A tryptophan, its broad indole ring offered from a helix, is the most distinctive residue of this site on an OmpA family protein from Reichenbachiella. Around it lie further helical residues, a strand and a loop bearing tyrosines. The binder is a 119-residue nanobody. All structures and changes in binding described here are computational predictions rather than experimental observations.

Target sequence: MVTRFFYMLILLILPFQGIAQTEHIRKSIYFPGGQYYITPYQLETLREFLDSIPDLHHYSITIHSHTDNIGGVSYNQWLSQMRSTTTINELLNNNGILLEAIEQKDFGQFNPVYDNSTPQGRQMNRRVDIVFWPISL

Starting nanobody: QLQLQESGPGLVKPSETLSLTCTVSGGSIDLRIYSLGWIRQPPGKGLEWIGHISLRERTNYEPSLENRVTISVDTSKNQFSLKLSSVTAADTAVYYCTRGDAKTGGIHRGQGTLVTVSS

Predicted complex (target, then binder):
């Protein structure tokens, strides 16, 4: 039965095509309302996280910053920039990361990840997302 | 010991460009740590945000001013500047420079300088 061999070949091909060829690592940092410094607790956690990544210099990095919807649009655009700046400053410190390897997008209050109508959602939107992308050799 | 000092003409004619310099002494303007900005207070009104320059010299301006405003940095002089073009009487205000500190969360503000737009 030629049909059974054809299904077996397709199944073998499909799993290989479904395997992710790019792995990325994510870390998020959260902020109180109106704040852009990283607390000592989160700094230590971020440093431990970075230490756990072998060959960190083989990653490119994207930084996405967000605010909640409390405050003006222009103020929140600036606030998200400061959250990125704080985070990037830490990444550059003693980690061998170059500023040129970091891509940055500051959303302010736009593109919220969580529901701004609840206090919990607003808390979760006060954030920076760090994504580490492996660089292919 | 950190001081932010505004300087520039106190009187500007309508349609001309308002130009101010903030000189920073006793501290750094390194954009890896600091965001450098300008705010103003028109007579009888509250504080109005103008804009900031931050990491990578990226700027973020008040949308109503965006077409007229430029903020720039001169690291060799430890200074940053504001240019506001095509001024009108509505641009009369006390102008303050600011430095936001990404490590501490603190903000320092200069003493302010009055700029009057009048013919």
């Amino acid at each position: 039965m030629v049909t059974r061999f054809f299904y077996m070949l397709i199944l073998l091909i499909l799993p290989f095509q479904g395997i992710a060829q790019t792995e990325h690592i994510r870390k998020s940092i959260y902020f109180p309302g109106g704040q852009y410094y990283i607390t000592p607790y989160q700094l230590e956690t971020l440093r431990e996280f970075l230490d756990s990544i072998p060959d960190l210099h083989h990653y490119s990095i994207t930084i996405h910053s967000h605010t909640d919807n409390i405050g003006g649009v222009s103020y929140n655009q600036w606030l998200s920039q400061m959250r990125s700046t704080t985070t990037i400053n830490e990444l550059l410190n003693n980690n061998g990361i170059l500023l040129e390897a970091i891509e940055q997008k500051d959303f302010g209050q736009f593109n919220p990840v969580y529901d701004n109508s609840t206090p919990q959602g607003r808390q979760m939107n006060r954030r920076v997302d760090i994504v580490f992308w492996p660089i292919s050799l | 010991q950190l001081q932010l000092q505004e300087s520039g003409p106190g009187l500007v004619k309508p349609s001309e460009t308002l130009s101010l310099t903030c000189t920073v002494s006793g501290g750094s303007i390194d954009l890896r740590i600091y965001s450098l900005g300008w705010i103003r207070q028109p007579p009888g009104k509250g504080l109005e945000w103008i804009g900031h320059i931050s990491l990578r010299e990226r700027t973020n301006y008040e949308p109503s001013l965006e077409n007229r405003v430029t903020i720039s940095v001169d690291t060799s002089k430890n200074q940053f500047s504001l240019k506001l073009s095509s001024v009108t009487a509505a641009d009369t205000a006390v102008y303050y420079c600011t430095r936001g500190d990404a490590k501490t969360g603190g903000i320092h503000r200069g003493q302010g300088t009055l700029v009057t737009v009048s013919s």

Residues are numbered sequentially along each chain, not by an antibody scheme. At the outset, the nanobody's CDR1 meets the target helix at Trp78, Met82 and Asn89, CDR2 reaches from that helix to the strand around Gln104, and CDR3 touches Thr85, Thr86 and the loop residue Tyr36. Each candidate makes one mutation in the running best nanobody.

The first candidate carries Asp101→Ala in CDR3, where the aspartate's backbone hydrogen-bonds to the target's Tyr36. It ranks lower than the start. No reliable binding pose emerges. Since alanine has the same backbone groups, the aspartate side chain may help hold the loop in shape.

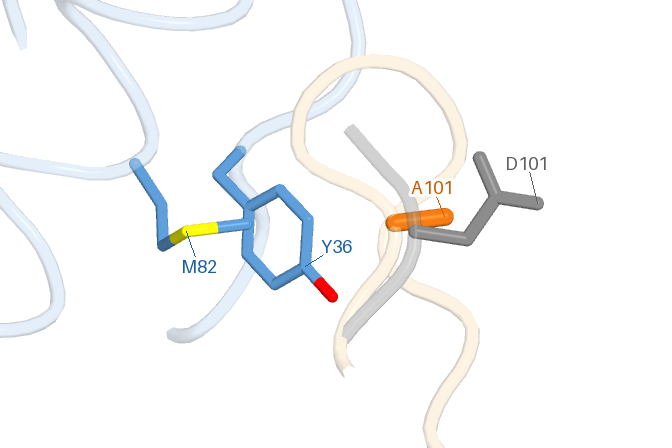
Asp101→Ala is overlaid on the earlier pose, with the old side chain gray, the new one orange, and target residues Tyr36 and Met82 blue. Each close-up shows one of several predicted models, with close polar atoms joined by dashes; some don't hold up in repeat predictions, and the text doesn't count them.

Ser54→Ile alters a CDR2 serine that just grazes the target's Gln81. The result is a predicted loss. The complex cannot be modelled with confidence, perhaps because a branched side chain finds too little room against the helix.

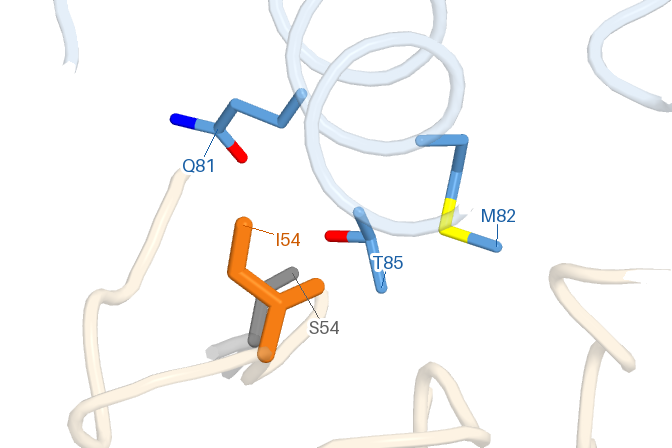
Ser54→Ile is shown with target residues Gln81, Met82 and Thr85.

Ser54→Gly replaces the same serine beside Gln81. This candidate ranks higher and becomes the running best. Glycine also only brushes Gln81, so that contact does not explain the gain. Taken with the isoleucine result, it suggests a position that favors minimal bulk or a flexible backbone.

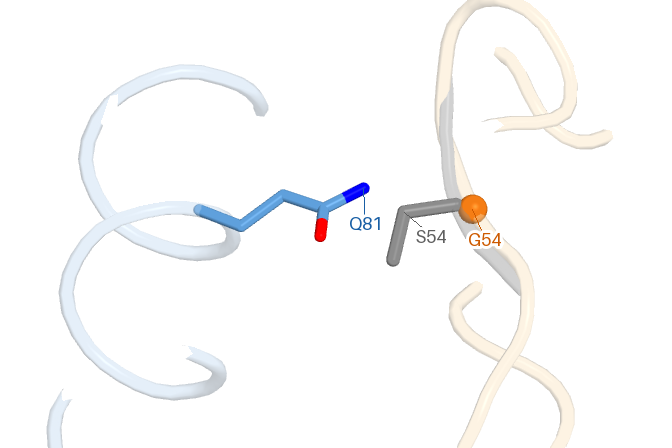
Ser54→Gly appears beside the target's Gln81.

Next door in CDR2, Leu55→Ile changes a residue that rests against the target's Ile88 and Leu99. A large loss is predicted, and the nanobody has no dependable placement. Because the two side chains are isomers, shape is the likely cause: branching nearer the backbone may spoil the fit to this hydrophobic patch.

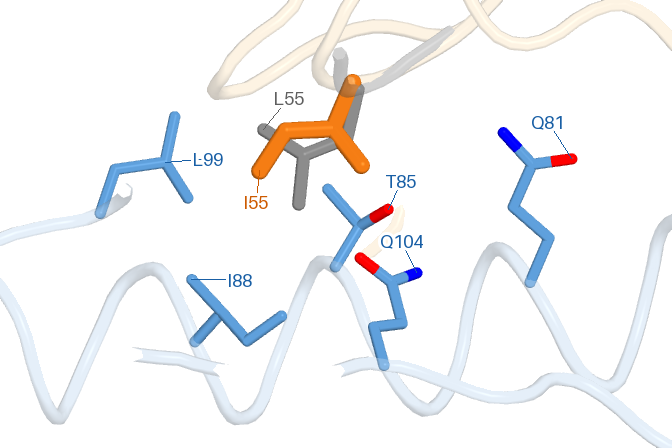
Leu55→Ile is overlaid on the earlier pose near the target's Thr85, Ile88 and Leu99.

Arg58→Asn replaces a CDR2 arginine that, in the running best, hydrogen-bonds to the backbone of the target's Gln104 and forms a salt bridge with its Asp106. The candidate ranks far lower. Its pose is uncertain, but asparagine is uncharged and probably too short to reach the strand.

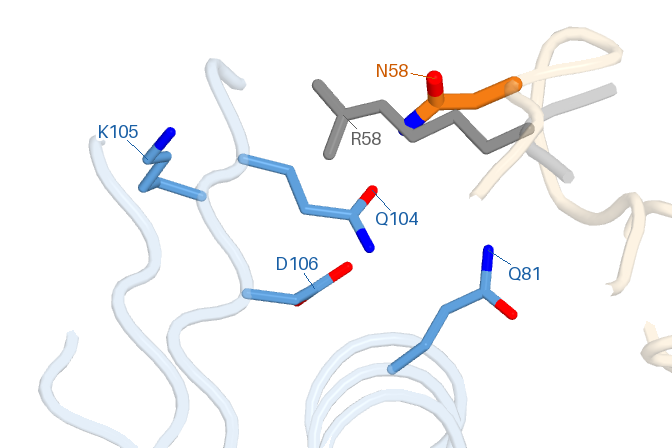
Arg58→Asn is shown with target residues Gln104, Lys105 and Asp106.

Arg58→Ser puts a small hydroxyl side chain in place of that same link to Gln104 and Asp106. It is predicted to diminish binding sharply, again without a trustworthy pose. Both replacements are polar, which suggests that polarity cannot stand in for arginine's length and charge.

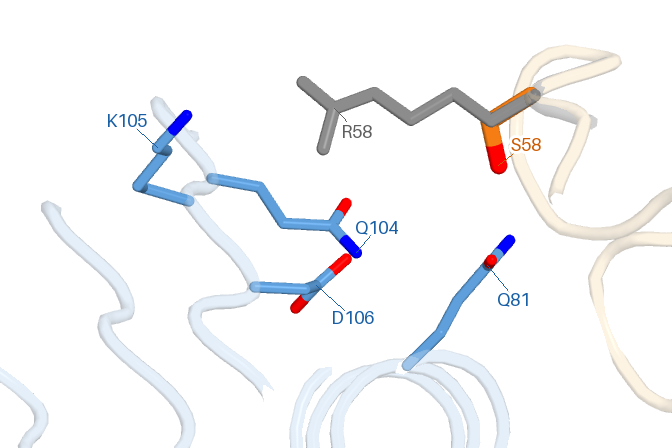
Arg58→Ser is superimposed on the earlier pose beside the target's Gln104, Lys105 and Asp106.

In CDR3, Ala102→Arg changes an alanine that lies against the target's Thr85 and hydrogen-bonds through its backbone to Thr86. The mutation is predicted to be very harmful. No convincing complex results; where the backbone comes this close to a helix, there is probably no space for arginine.

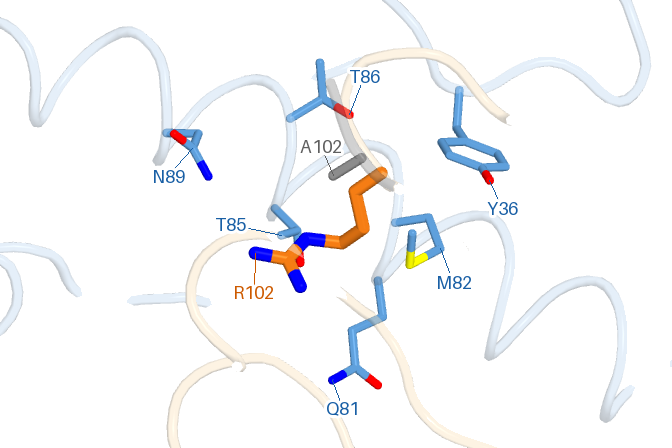
Ala102→Arg is laid onto the earlier pose near the target's Met82, Thr85, Thr86 and Asn89.

Arg56→Thr alters a CDR2 arginine that leans on the target's Leu99 and hydrogen-bonds to its Gln104 and the backbone of its Ile102. The predicted loss is large, with the binding geometry left unresolved. Threonine presumably cannot match a residue that offers both a long aliphatic stem for packing and a tip rich in hydrogen-bond donors.

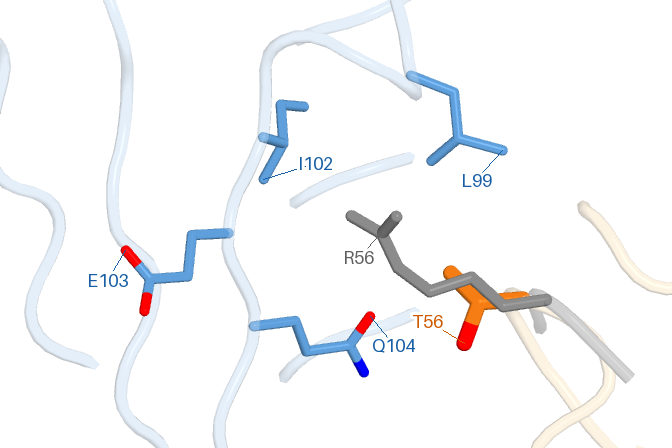
Arg56→Thr is overlaid on the earlier pose with the target's Leu99, Ile102 and Gln104.

Arg56→Ile places a hydrophobic residue where the arginine meets Leu99, Ile102 and Gln104. This too ranks far lower and yields no reliable pose. Isoleucine could in principle pack against a leucine, but its side chain cannot hydrogen-bond to the strand, a likely source of the loss.

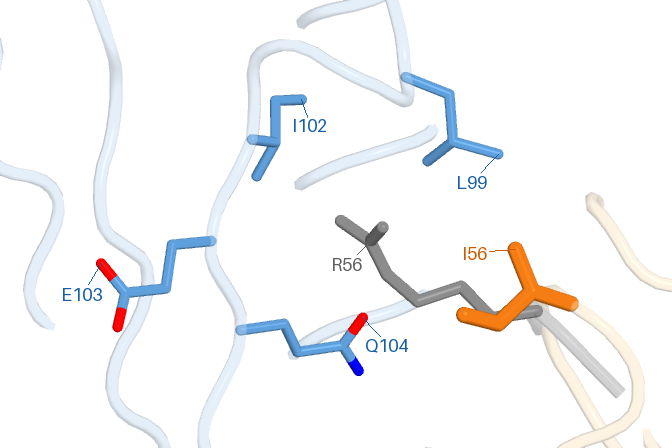
Arg56→Ile is set on the earlier pose beside the target's Leu99, Ile102, Glu103 and Gln104.

Gly106→Thr adds a side chain to a CDR3 glycine whose backbone hydrogen-bonds to the target's Tyr36. It is predicted to diminish binding. That bond survives and the nanobody's Ile107 gains contact with the target's Trp78, but its Arg58 loses the salt bridge to Asp106. Constraining this loop may shift contacts elsewhere in the interface.

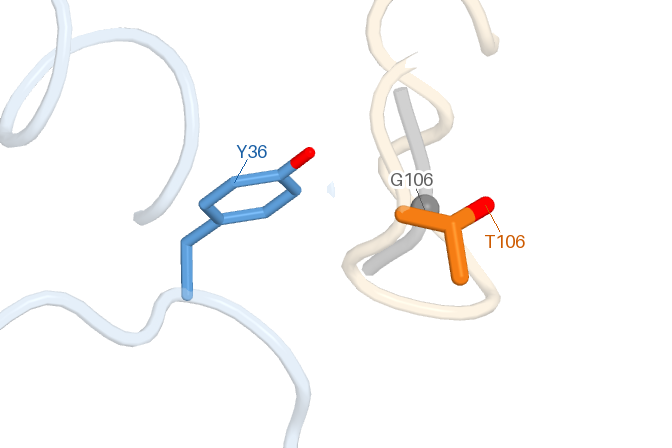
Gly106→Thr appears with the target's Tyr36.

Gly100→Ala adds a methyl group to a CDR3 residue in glancing contact with the target's Tyr36 and Met82. This brings a predicted gain, and Ala100 joins Gly54 in the running best. The alanine now also skims Trp78, and the nanobody's Lys103 settles against the target's Asn89. Meanwhile, framework Trp49 loses its packing against Trp78, and Gly106 its hydrogen bond to Tyr36. The methyl may fill a small gap beside the indole, although the other rearrangements could contribute.

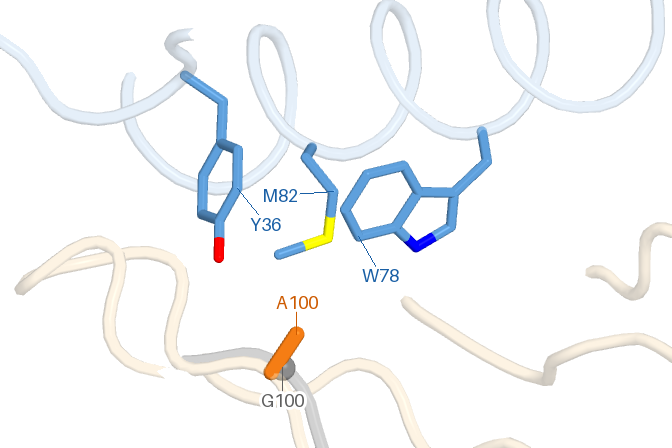
Gly100→Ala is shown among target residues Tyr36, Trp78 and Met82.

Asn60→Glu changes a CDR2 asparagine that sits against the target's Gln77 and hydrogen-bonds to its Gln81. The candidate ranks far lower, and its placement is unreliable. Glutamate is longer, charged and lacks the amide's donor group, any of which might suit these glutamines poorly.

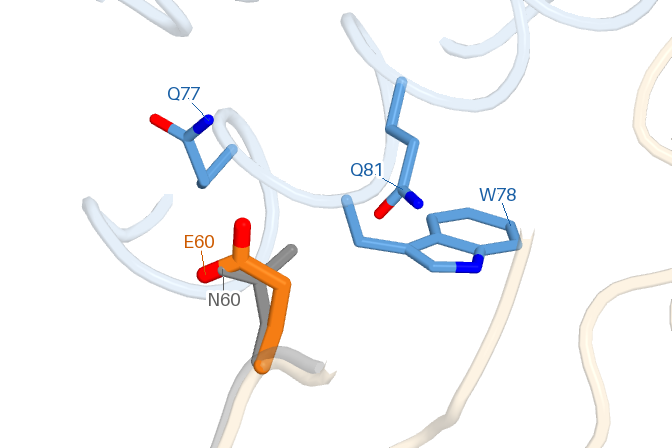
Asn60→Glu is overlaid on the earlier pose near the target's Gln77, Trp78 and Gln81.

Arg56→Ile returns with Ala100 now in place, the arginine still engaging the target's Leu99, Ile102 and Gln104. Once more a large loss is predicted, with no credible pose. The change in CDR3 apparently does not relieve the dependence on this CDR2 side chain.

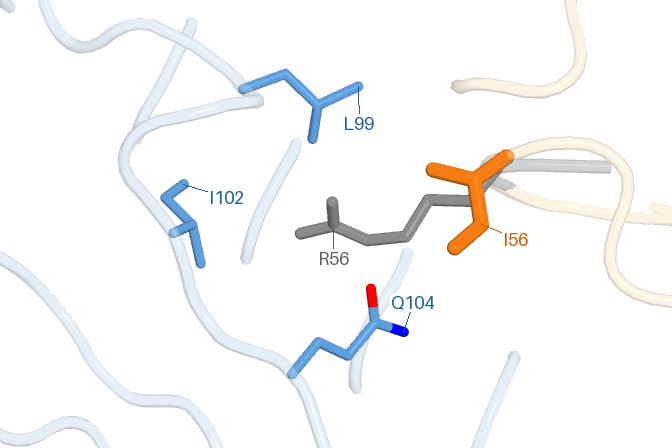
Arg56→Ile is superimposed on the earlier pose with the target's Leu99, Ile102 and Gln104.

Gly105→Glu replaces a CDR3 glycine that hydrogen-bonds through its backbone to the target's Tyr36. It is predicted to be strongly harmful. The glutamate packs against Tyr36 and Tyr37 and bonds to their backbones, yet the nanobody's Asn60 loses its bond to Gln81 and its Ala102 no longer packs against Thr86. New contacts on the target's loop seem to come at the expense of the fit along its helix.

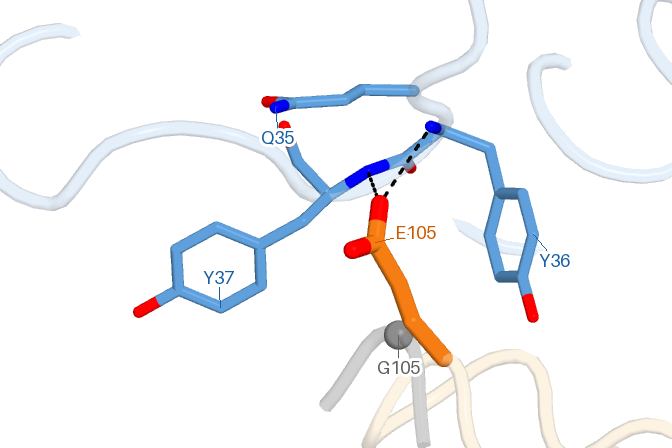
Gly105→Glu is shown with target residues Gln35, Tyr36 and Tyr37.

Gly106→Ile alters the neighboring glycine, which now only grazes the target's Tyr36. The candidate ranks lower. Isoleucine's contact is just as marginal, leaving the loss unexplained at the interface. Like threonine, it is β-branched and may restrict a backbone conformation that glycine allows.

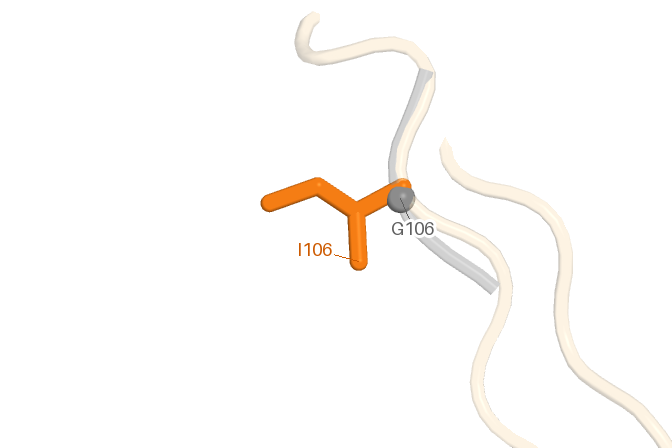
Gly106→Ile is shown with no target residue near enough to be drawn.

In CDR1, Ile33→Val shortens a side chain that lightly touches the target's Thr85 and Asn89. The mutation is predicted to be harmless, ranking about level, and the running best keeps isoleucine. Valine retains only the faint contact with Asn89, so the extra carbon probably contributes little.

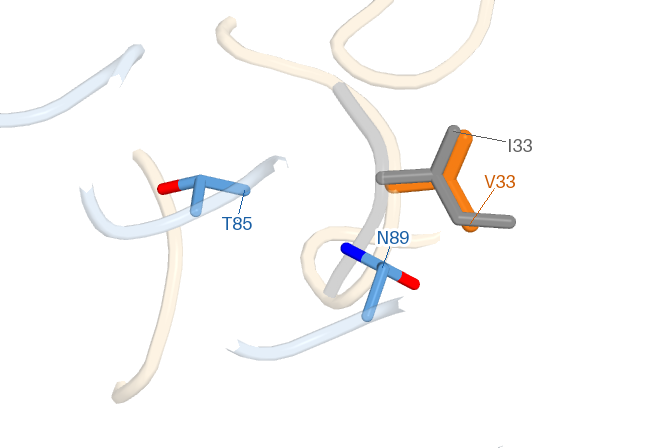
Ile33→Val appears near the target's Thr85 and Asn89.

His52→Phe exchanges the CDR2 ring that lies against the target's Trp78. It is predicted to boost binding and is carried into the running best. Phenylalanine packs against the same tryptophan, and its larger, less polar ring is plausibly a better partner for the indole.

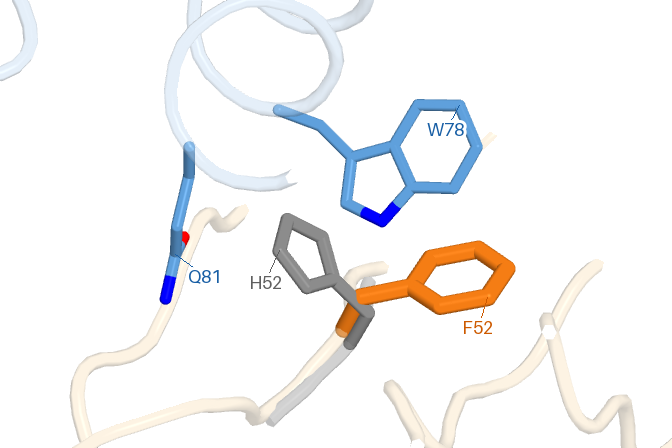
His52→Phe is shown with target residues Trp78 and Gln81.

Phe52→Ile swaps that aromatic partner of Trp78 for an aliphatic one. The predicted loss is large. Isoleucine still contacts Trp78, but the nanobody's Ala100 ceases to pack against it. Hydrophobicity alone thus seems insufficient; a flat ring, whether histidine or phenylalanine, may better seat the indole between CDR2 and CDR3.

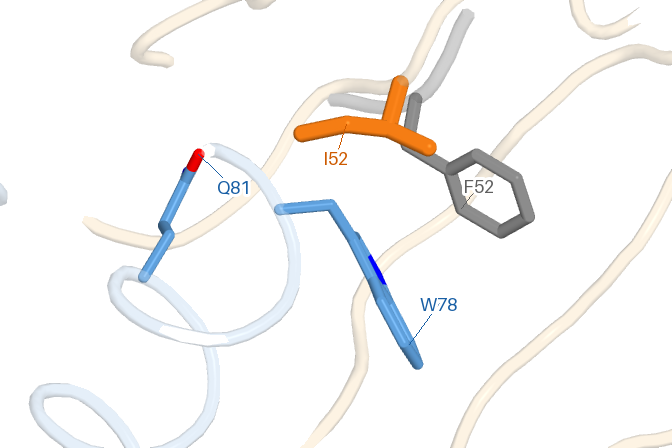
Phe52→Ile appears beside the target's Trp78 and Gln81.

The best design overall combines Ser54→Gly, Gly100→Ala and His52→Phe. It ranks far higher than the start, and its interface is predicted with confidence.

Final nanobody: QLQLQESGPGLVKPSETLSLTCTVSGGSIDLRIYSLGWIRQPPGKGLEWIGFIGLRERTNYEPSLENRVTISVDTSKNQFSLKLSSVTAADTAVYYCTRADAKTGGIHRGQGTLVTVSS

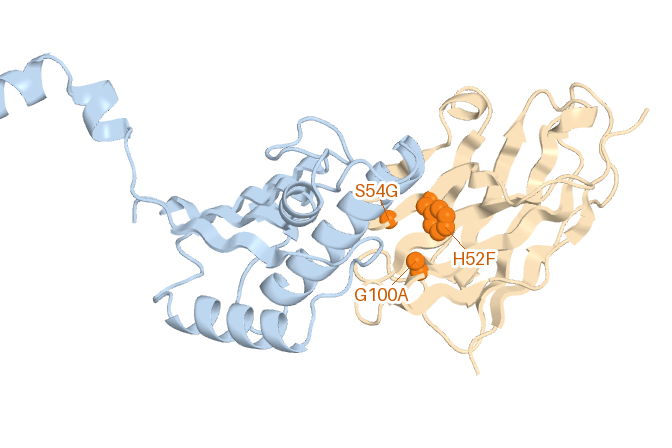
The final complex shows the target in pale blue, the nanobody in pale orange, and side chains that differ from the start as orange spheres.

The predictions favor a binder that fits closely around the target's Trp78, with phenylalanine at binder position 52 and alanine at 100. The binder's Ser35 also hydrogen-bonds to this tryptophan, though no candidate tests it. Along the target's strand, the favored residues are arginines at binder positions 56 and 58, long enough to donate hydrogen bonds to the backbone of Ile102 and Gln104. Leucine at 55 suits the target's Ile88 and Leu99, and a neutral amide at 60 suits the surface near its Gln77.

Elsewhere on the binder, the predictions favor keeping aspartate at 101 and small residues at the close approaches: glycine at 54, 105 and 106, and alanine at 102. They argue against adding bulk at those small positions, shortening either arginine, placing glutamate at 60, or treating isoleucine as interchangeable with the ring at 52 or the leucine at 55.